Editing an antibody Fv against a BolA family regulator

The target is a BolA family transcriptional regulator from Pseudomonadota: MSVIISAQAMDAALRQRLAPTRLEVIDESYQHAGHAGANDSGVGTHFRVRIAGPAFDGKTRVARHRLVYDALQDFIDQGVHAIAIEVL

The starting binder is an antibody Fv: VH: QVQLVQSGAEVKKPGASVKVSCKASGYTFTKYYINWMRQAPGQGLEWMGWIRANNGDTTYADKFQGRVTFTLDTSISTAYMELSRLRSDDTAVYYCARVRNILLGEFDYWGQGTLVTVSS VL: DVVMTQSPLSLPVTLGQPASISCRSSQSYESEFYPTMLHWYLQKPGQSPQLLIYLIELRASGVPDRFSGSGSGTDFTLKISRVEAEDVGVYYCMQYLQLRATFGQGTKLEIK

Folding the sequences together gives this model.
Amino acid sequence: MSVIISAQAMDAALRQRLAPTRLEVIDESYQHAGHAGANDSGVGTHFRVRIAGPAFDGKTRVARHRLVYDALQDFIDQGVHAIAIEVL
Amino acid sequence: QVQLVQSGAEVKKPGASVKVSCKASGYTFTKYYINWMRQAPGQGLEWMGWIRANNGDTTYADKFQGRVTFTLDTSISTAYMELSRLRSDDTAVYYCARVRNILLGEFDYWGQGTLVTVSS
Amino acid sequence: DVVMTQSPLSLPVTLGQPASISCRSSQSYESEFYPTMLHWYLQKPGQSPQLLIYLIELRASGVPDRFSGSGSGTDFTLKISRVEAEDVGVYYCMQYLQLRATFGQGTKLEIK
């Protein structure tokens, strides 16, 4: 149903869903608190995903990004505003 | 079998308001955003904004800010768009569309459209 | 504000021949860490728009592989390798930036 938005929860989900060989999820939300736009959300809104694994083999950059976005859709549904993706 | 079914055509006088409904079926309504677009006769598509079905958060395009309101009735999986202080140049077909992923913004299913005619 | 400019606005094409539609954005926030949210829609005569291509190059469900998308920066292209009669309609590009959508003015593809 609903998920808790945290780097730890997203890390666990990505490990389960994509079986990466390397993974780091970094919460960058505090860097964006008070940003333009009406709502100030200081926690759990902006993340960086650094990831490697066989799931990315043979995919274009676009397809790799989509793969991560699809794997995190329930977090996005709950209010993640941005996900930066570094495929290592 | 995702489907979005909109309310029927409306004829309105200048200065009135119109409320268009968009009833969703075939998916979990509260997991997706609904975007609203319009298309004046013979013209292109114009984005009006979105509503988040799980909590009612909205964003309106600057052009419509102050005149448009999006609302929900989640018990019947329905989104509404109300446009007030109608003018003749608001004559258009109004569309709702589902956004598959709000961070990517692909509108994957569209309603059939609702013609709103504003004339004196 | 973002402006999306399509070229050409009218595109007569002979059946079985290729077609190409250009879309230019006045702004881009292209980054190696974020996808470029550039999408294409087809509005067949008398119908609602339908998603054709998303994220520059990915085909929506049920879209034939004669449709392809490409581009980077501010310049994007939709190609049809062999135009069929069912491809008639108006093609729109749309850029999705900061959760806001901006459509191009449309390209009307006709058989001739």

Binder residues carry H: for the heavy chain or L: for the light, numbered sequentially along each; target residues have no prefix. The site combines a helical face, running from basic R61 and R66 past Y69 to acidic D77, with a strand around I83 to E86. All structures and binding effects here, however plausible, are computed rather than measured.

The first design makes the edit L:P35→I in CDR-L1, where proline rests against H65 and Y69. Predicted binding is on par with that of the start, which is retained. Isoleucine touches R61, V62 and H65 while L:M37 takes up Y69, apparently an even exchange.

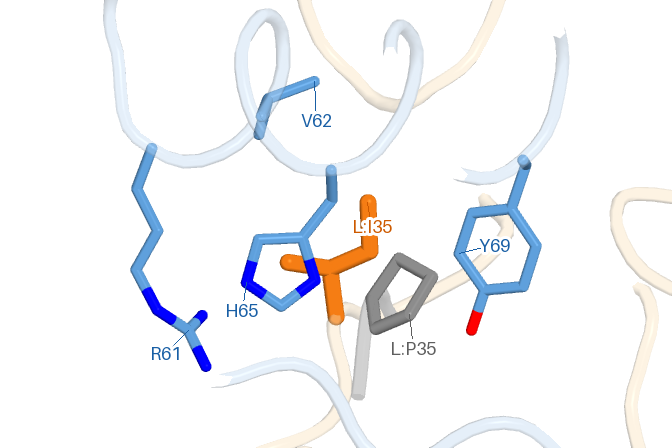
L:P35→I beside R61, V62, H65 and Y69, with the old side chain gray, the new one orange and target residues blue. Dashes in these pictures mark polar contacts in a single prediction; the text goes by what most predictions agree on, which may be fewer bonds.

The edit L:L99→Q replaces a CDR-L3 leucine that has no lasting contact with the target. The complex is predicted to form about as readily, and the edit is set aside. Glutamine only grazes H81, probably too lightly to matter.

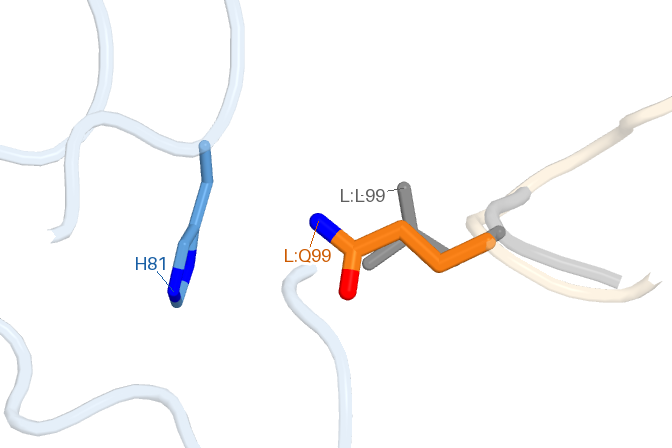
L:L99→Q beside H81.

In CDR-H1, H:K31→R changes a lysine that brushes D77. The binder is expected to hold the target much as before, so the start stands. Arginine forms a salt bridge with D77, but H:R52 loses a hydrogen bond to the Q78 backbone, perhaps cancelling the gain.

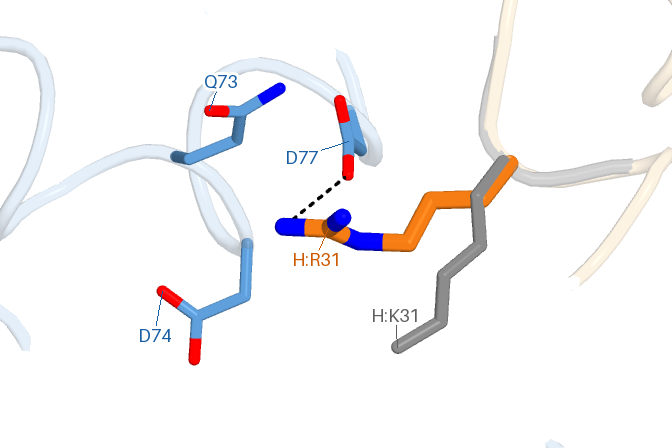
H:K31→R beside Q73, D74 and D77.

The next design combines H:R52→H, H:L104→Y, L:F33→T and L:L58→E. Beforehand, H:R52 hydrogen-bonds to the backbone of D77 and Q78, H:L104 touches Y69, L:F33 lies along A84 to E86, and L:L58 covers V62 and R66. Predicted binding is far worse than that of the start, and the edits are dropped. No reliable bound arrangement emerges. Lost nonpolar contact may contribute, but no single edit can be blamed.

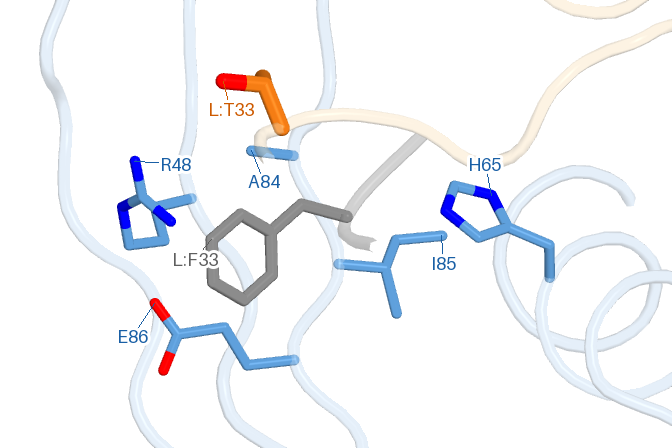
L:F33→T beside R48, H65, A84, I85 and E86.

The edit L:Y34→V shortens a CDR-L1 residue that leans on I83 and A84 and hydrogen-bonds to R61 through its backbone. The modelled complex forms about as readily, and tyrosine stays. Valine merely skims these residues, H65 and Y69, suggesting that the ring is dispensable here.

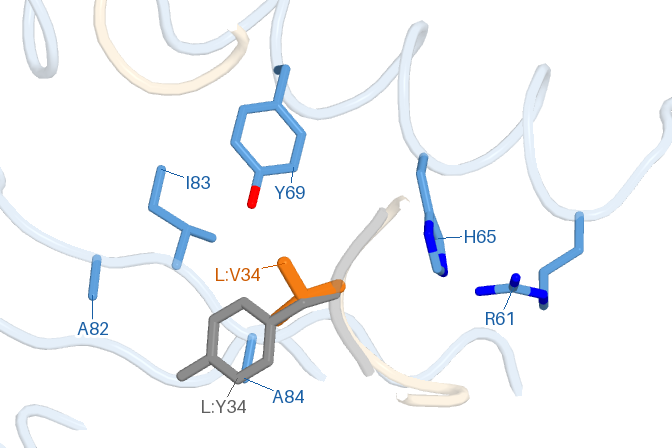
L:Y34→V beside R61, H65, Y69, I83 and A84.

In CDR-H3, H:R100→G removes an arginine that pairs with D70, lies near the similarly charged R66, and hydrogen-bonds through its backbone to Q73. The binder is expected to bind less avidly, so the edit is discarded. Its placement on the target becomes uncertain; losing the side chain and loosening the loop could both matter.

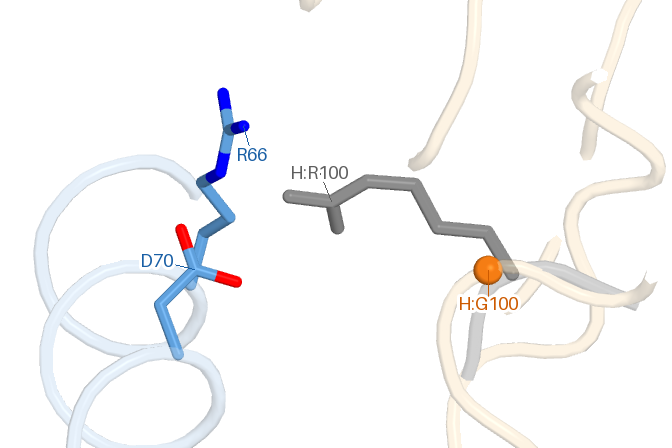
H:R100→G beside R66 and D70.

Another design unites H:K31→R, L:P35→I and L:L99→Q with L:Y96→F in CDR-L3. Of the old residues, only the proline makes firm contact, with H65 and Y69. Predicted binding is better than that of the start, making this the best design so far. L:I35 again meets R61, V62 and H65, while L:M37 gains Y69, L:F33 gains R48 and H:N101 gains I76. L:F96 makes no persistent contact. Three of these edits are neutral alone and the fourth is untested alone, so the credit belongs to the set.

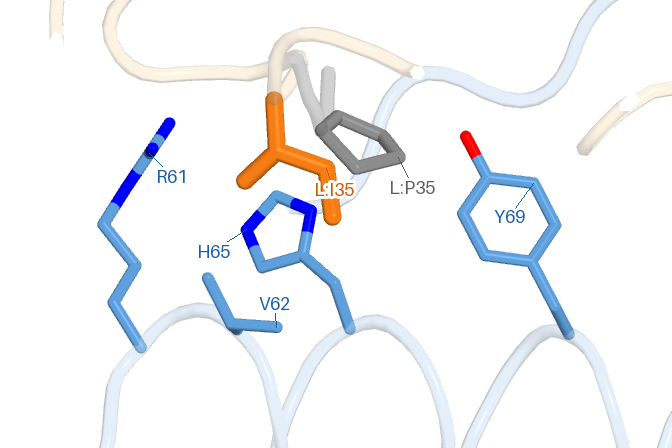
L:P35→I, one of the combined edits, beside R61, V62, H65 and Y69.

On this background, H:L103→V trims a CDR-H3 leucine nestled among Y69, I76, H81, A82 and I83. The complex is predicted to form less readily, and leucine is kept. Valine loses A82 and I83, seemingly too short to span helix and strand.

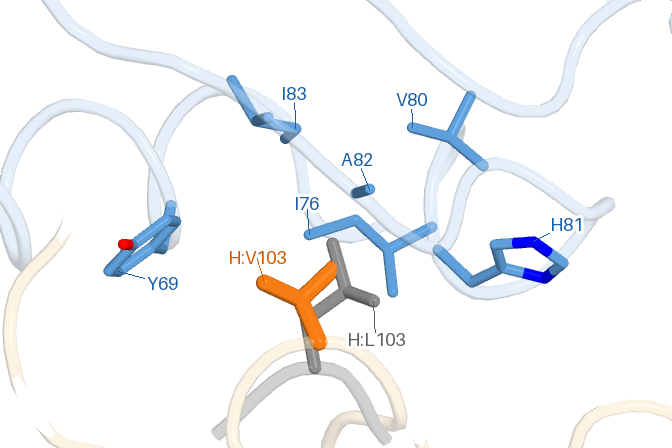
H:L103→V beside Y69, I76, H81, A82 and I83.

The edit L:T36→A alters a CDR-L1 threonine that does not steadily touch the target. The binder is predicted to bind more avidly, and the edit is carried forward. Alanine makes no steady contact either, and H:R100 moves near R66, a like charge, so the contacts do not explain the gain. An effect on loop shape is possible.

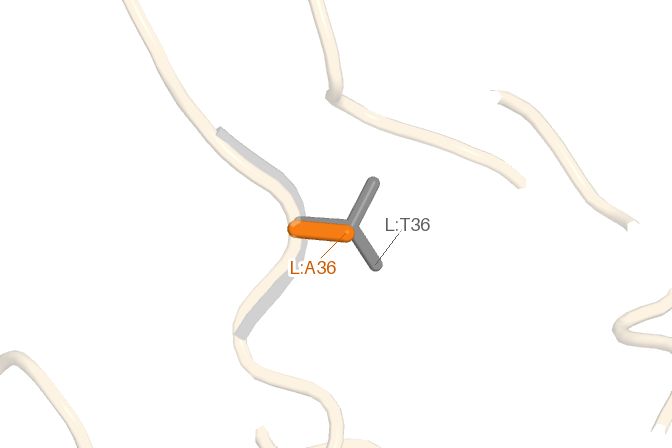
L:T36→A, with no target residue near enough to draw.

In CDR-H3, H:N101→H replaces an asparagine lying against I76. Computed binding is far worse than that of the best design so far, and asparagine stays. Histidine hydrogen-bonds to D70 and Q73 but leaves I76, and H:R100 loses its salt bridge to D70. The bulkier ring may displace the loop, outweighing its new bonds.

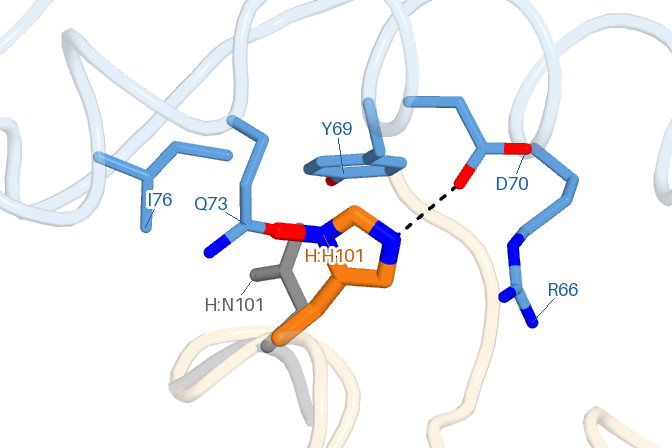
H:N101→H beside R66, Y69, D70, Q73 and I76.

Nearby, H:V99→G removes a side chain with no stable target contact. The modelled complex forms more readily, and this becomes the best design so far. Glycine adds no contact itself, but H:R52 and H:N54 gain hydrogen bonds to the backbone of I76 and D77, respectively. The salt bridges from H:R31 to D77 and H:R100 to D70 disappear, so neither seems essential. Glycine may let the heavy-chain loops settle more closely.

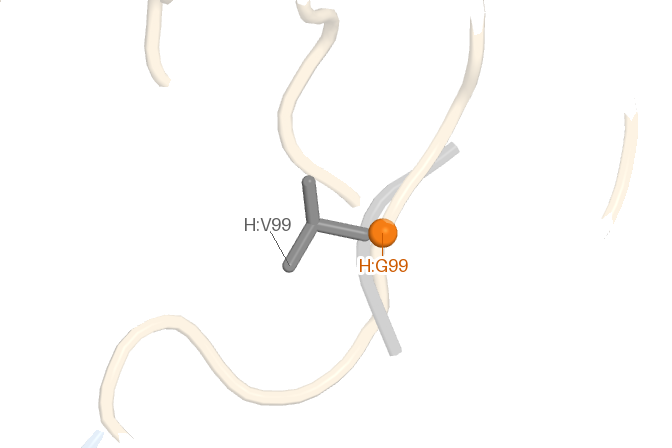
H:V99→G, with no target residue near enough to draw.

The edit L:Y34→R returns to the tyrosine on I83 and A84. The binder is expected to bind less avidly, and the edit is dropped. Arginine keeps the backbone hydrogen bond to R61 but loses the strand contacts. Since valine is tolerated in the starting design, the likely problem is a positive charge on a nonpolar patch near R61.

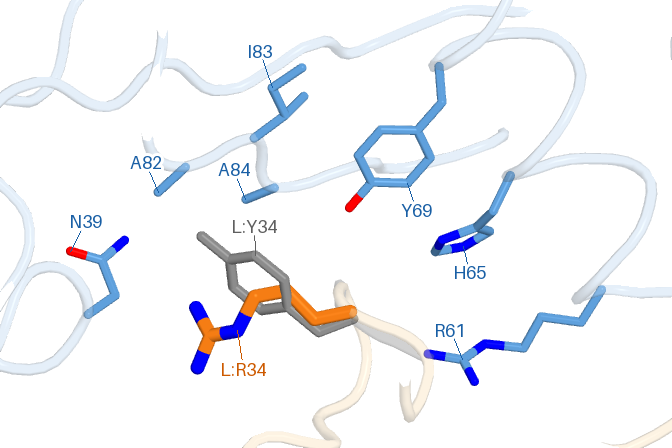
L:Y34→R beside N39, R61, H65, I83 and A84.

With H:N101→T, threonine replaces the asparagine that now hydrogen-bonds to Q73 as well as touching I76. Predicted binding is far worse than that of the best design so far, which stands. Threonine retains only I76, and the bonds recently gained by H:R52 and H:N54 vanish. Taken with histidine, this suggests that asparagine's particular shape and amide help seat the loop.

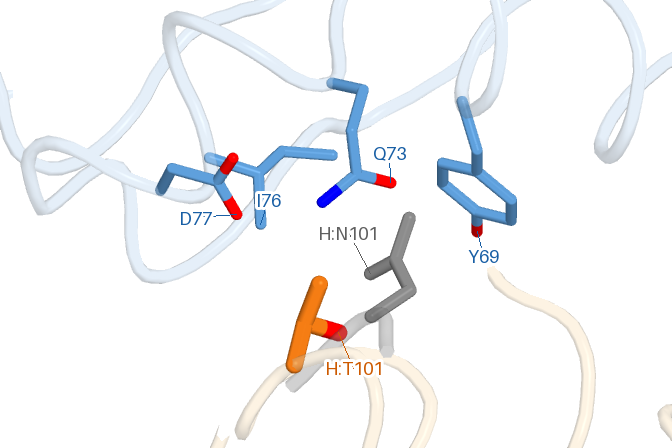
H:N101→T beside Y69, Q73, I76 and D77.

In CDR-L2, L:E57→Y replaces a glutamate that hydrogen-bonds to T60 and touches V62. The complex is predicted to form far less readily, so glutamate remains. Tyrosine keeps V62 but loses the bond to T60. A carboxylate probably suits this spot at the start of a helix rich in arginine.

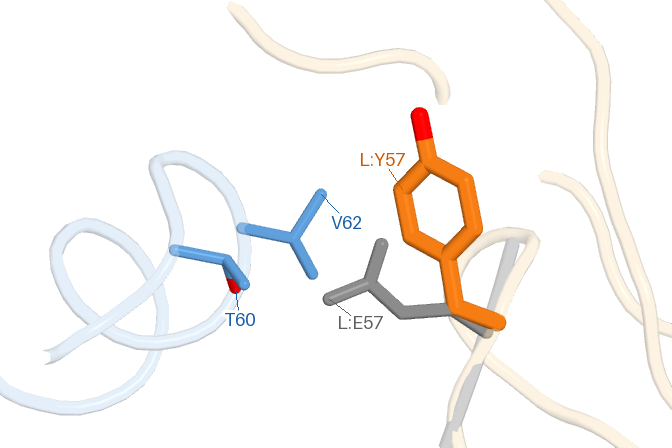
L:E57→Y beside T60 and V62.

The edit L:M37→Y changes the CDR-L1 methionine resting on Y69. The binder is expected to bind less avidly, and methionine is retained. Tyrosine substitutes a hydrogen bond to Y69 for that packing, apparently a poor trade for a flexible nonpolar fit.

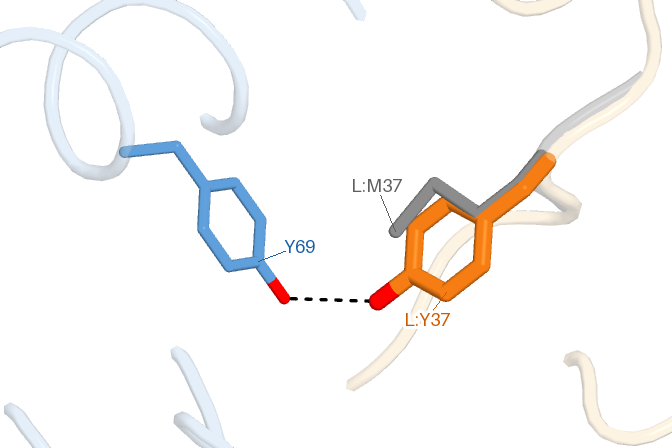
L:M37→Y beside Y69.

The best design overall carries H:K31→R, H:V99→G, L:P35→I, L:T36→A, L:Y96→F and L:L99→Q. It has a confidently modelled interface and is predicted to bind far better than the start: VH: QVQLVQSGAEVKKPGASVKVSCKASGYTFTRYYINWMRQAPGQGLEWMGWIRANNGDTTYADKFQGRVTFTLDTSISTAYMELSRLRSDDTAVYYCARGRNILLGEFDYWGQGTLVTVSS VL: DVVMTQSPLSLPVTLGQPASISCRSSQSYESEFYIAMLHWYLQKPGQSPQLLIYLIELRASGVPDRFSGSGSGTDFTLKISRVEAEDVGVYYCMQFLQQRATFGQGTKLEIK

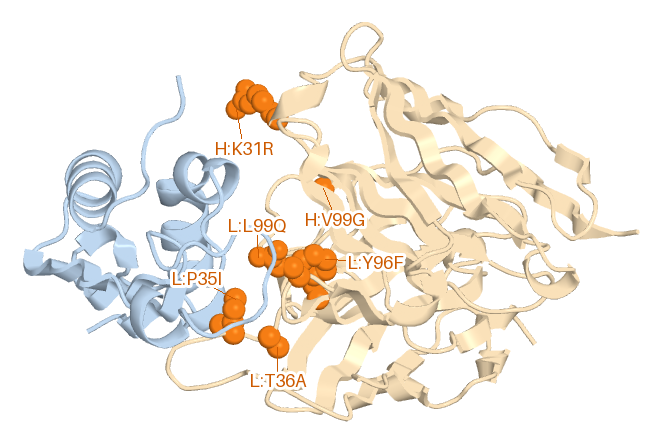
The final complex, with the target pale blue, the binder pale orange and side chains that differ from the start as orange spheres.

Against this target, the predictions favor a nonpolar core with polar edges. In the core, leucine at H:103 reaches from Y69 to I83, methionine at L:37 and leucine at H:104 cover Y69, and L:F33 pairs with the I85 backbone beside an uncharged residue at L:34. At the edges, they favor asparagine at H:101 by Q73, glutamate at L:57 by T60, and arginine over glycine at H:100, with H:R52 and H:N54 holding the backbone around D77. Small residues at H:99 and L:36 appear to help indirectly. The predictions argue against shortening H:L103, placing a positive charge at L:34, or giving up close packing merely to add a hydrogen bond.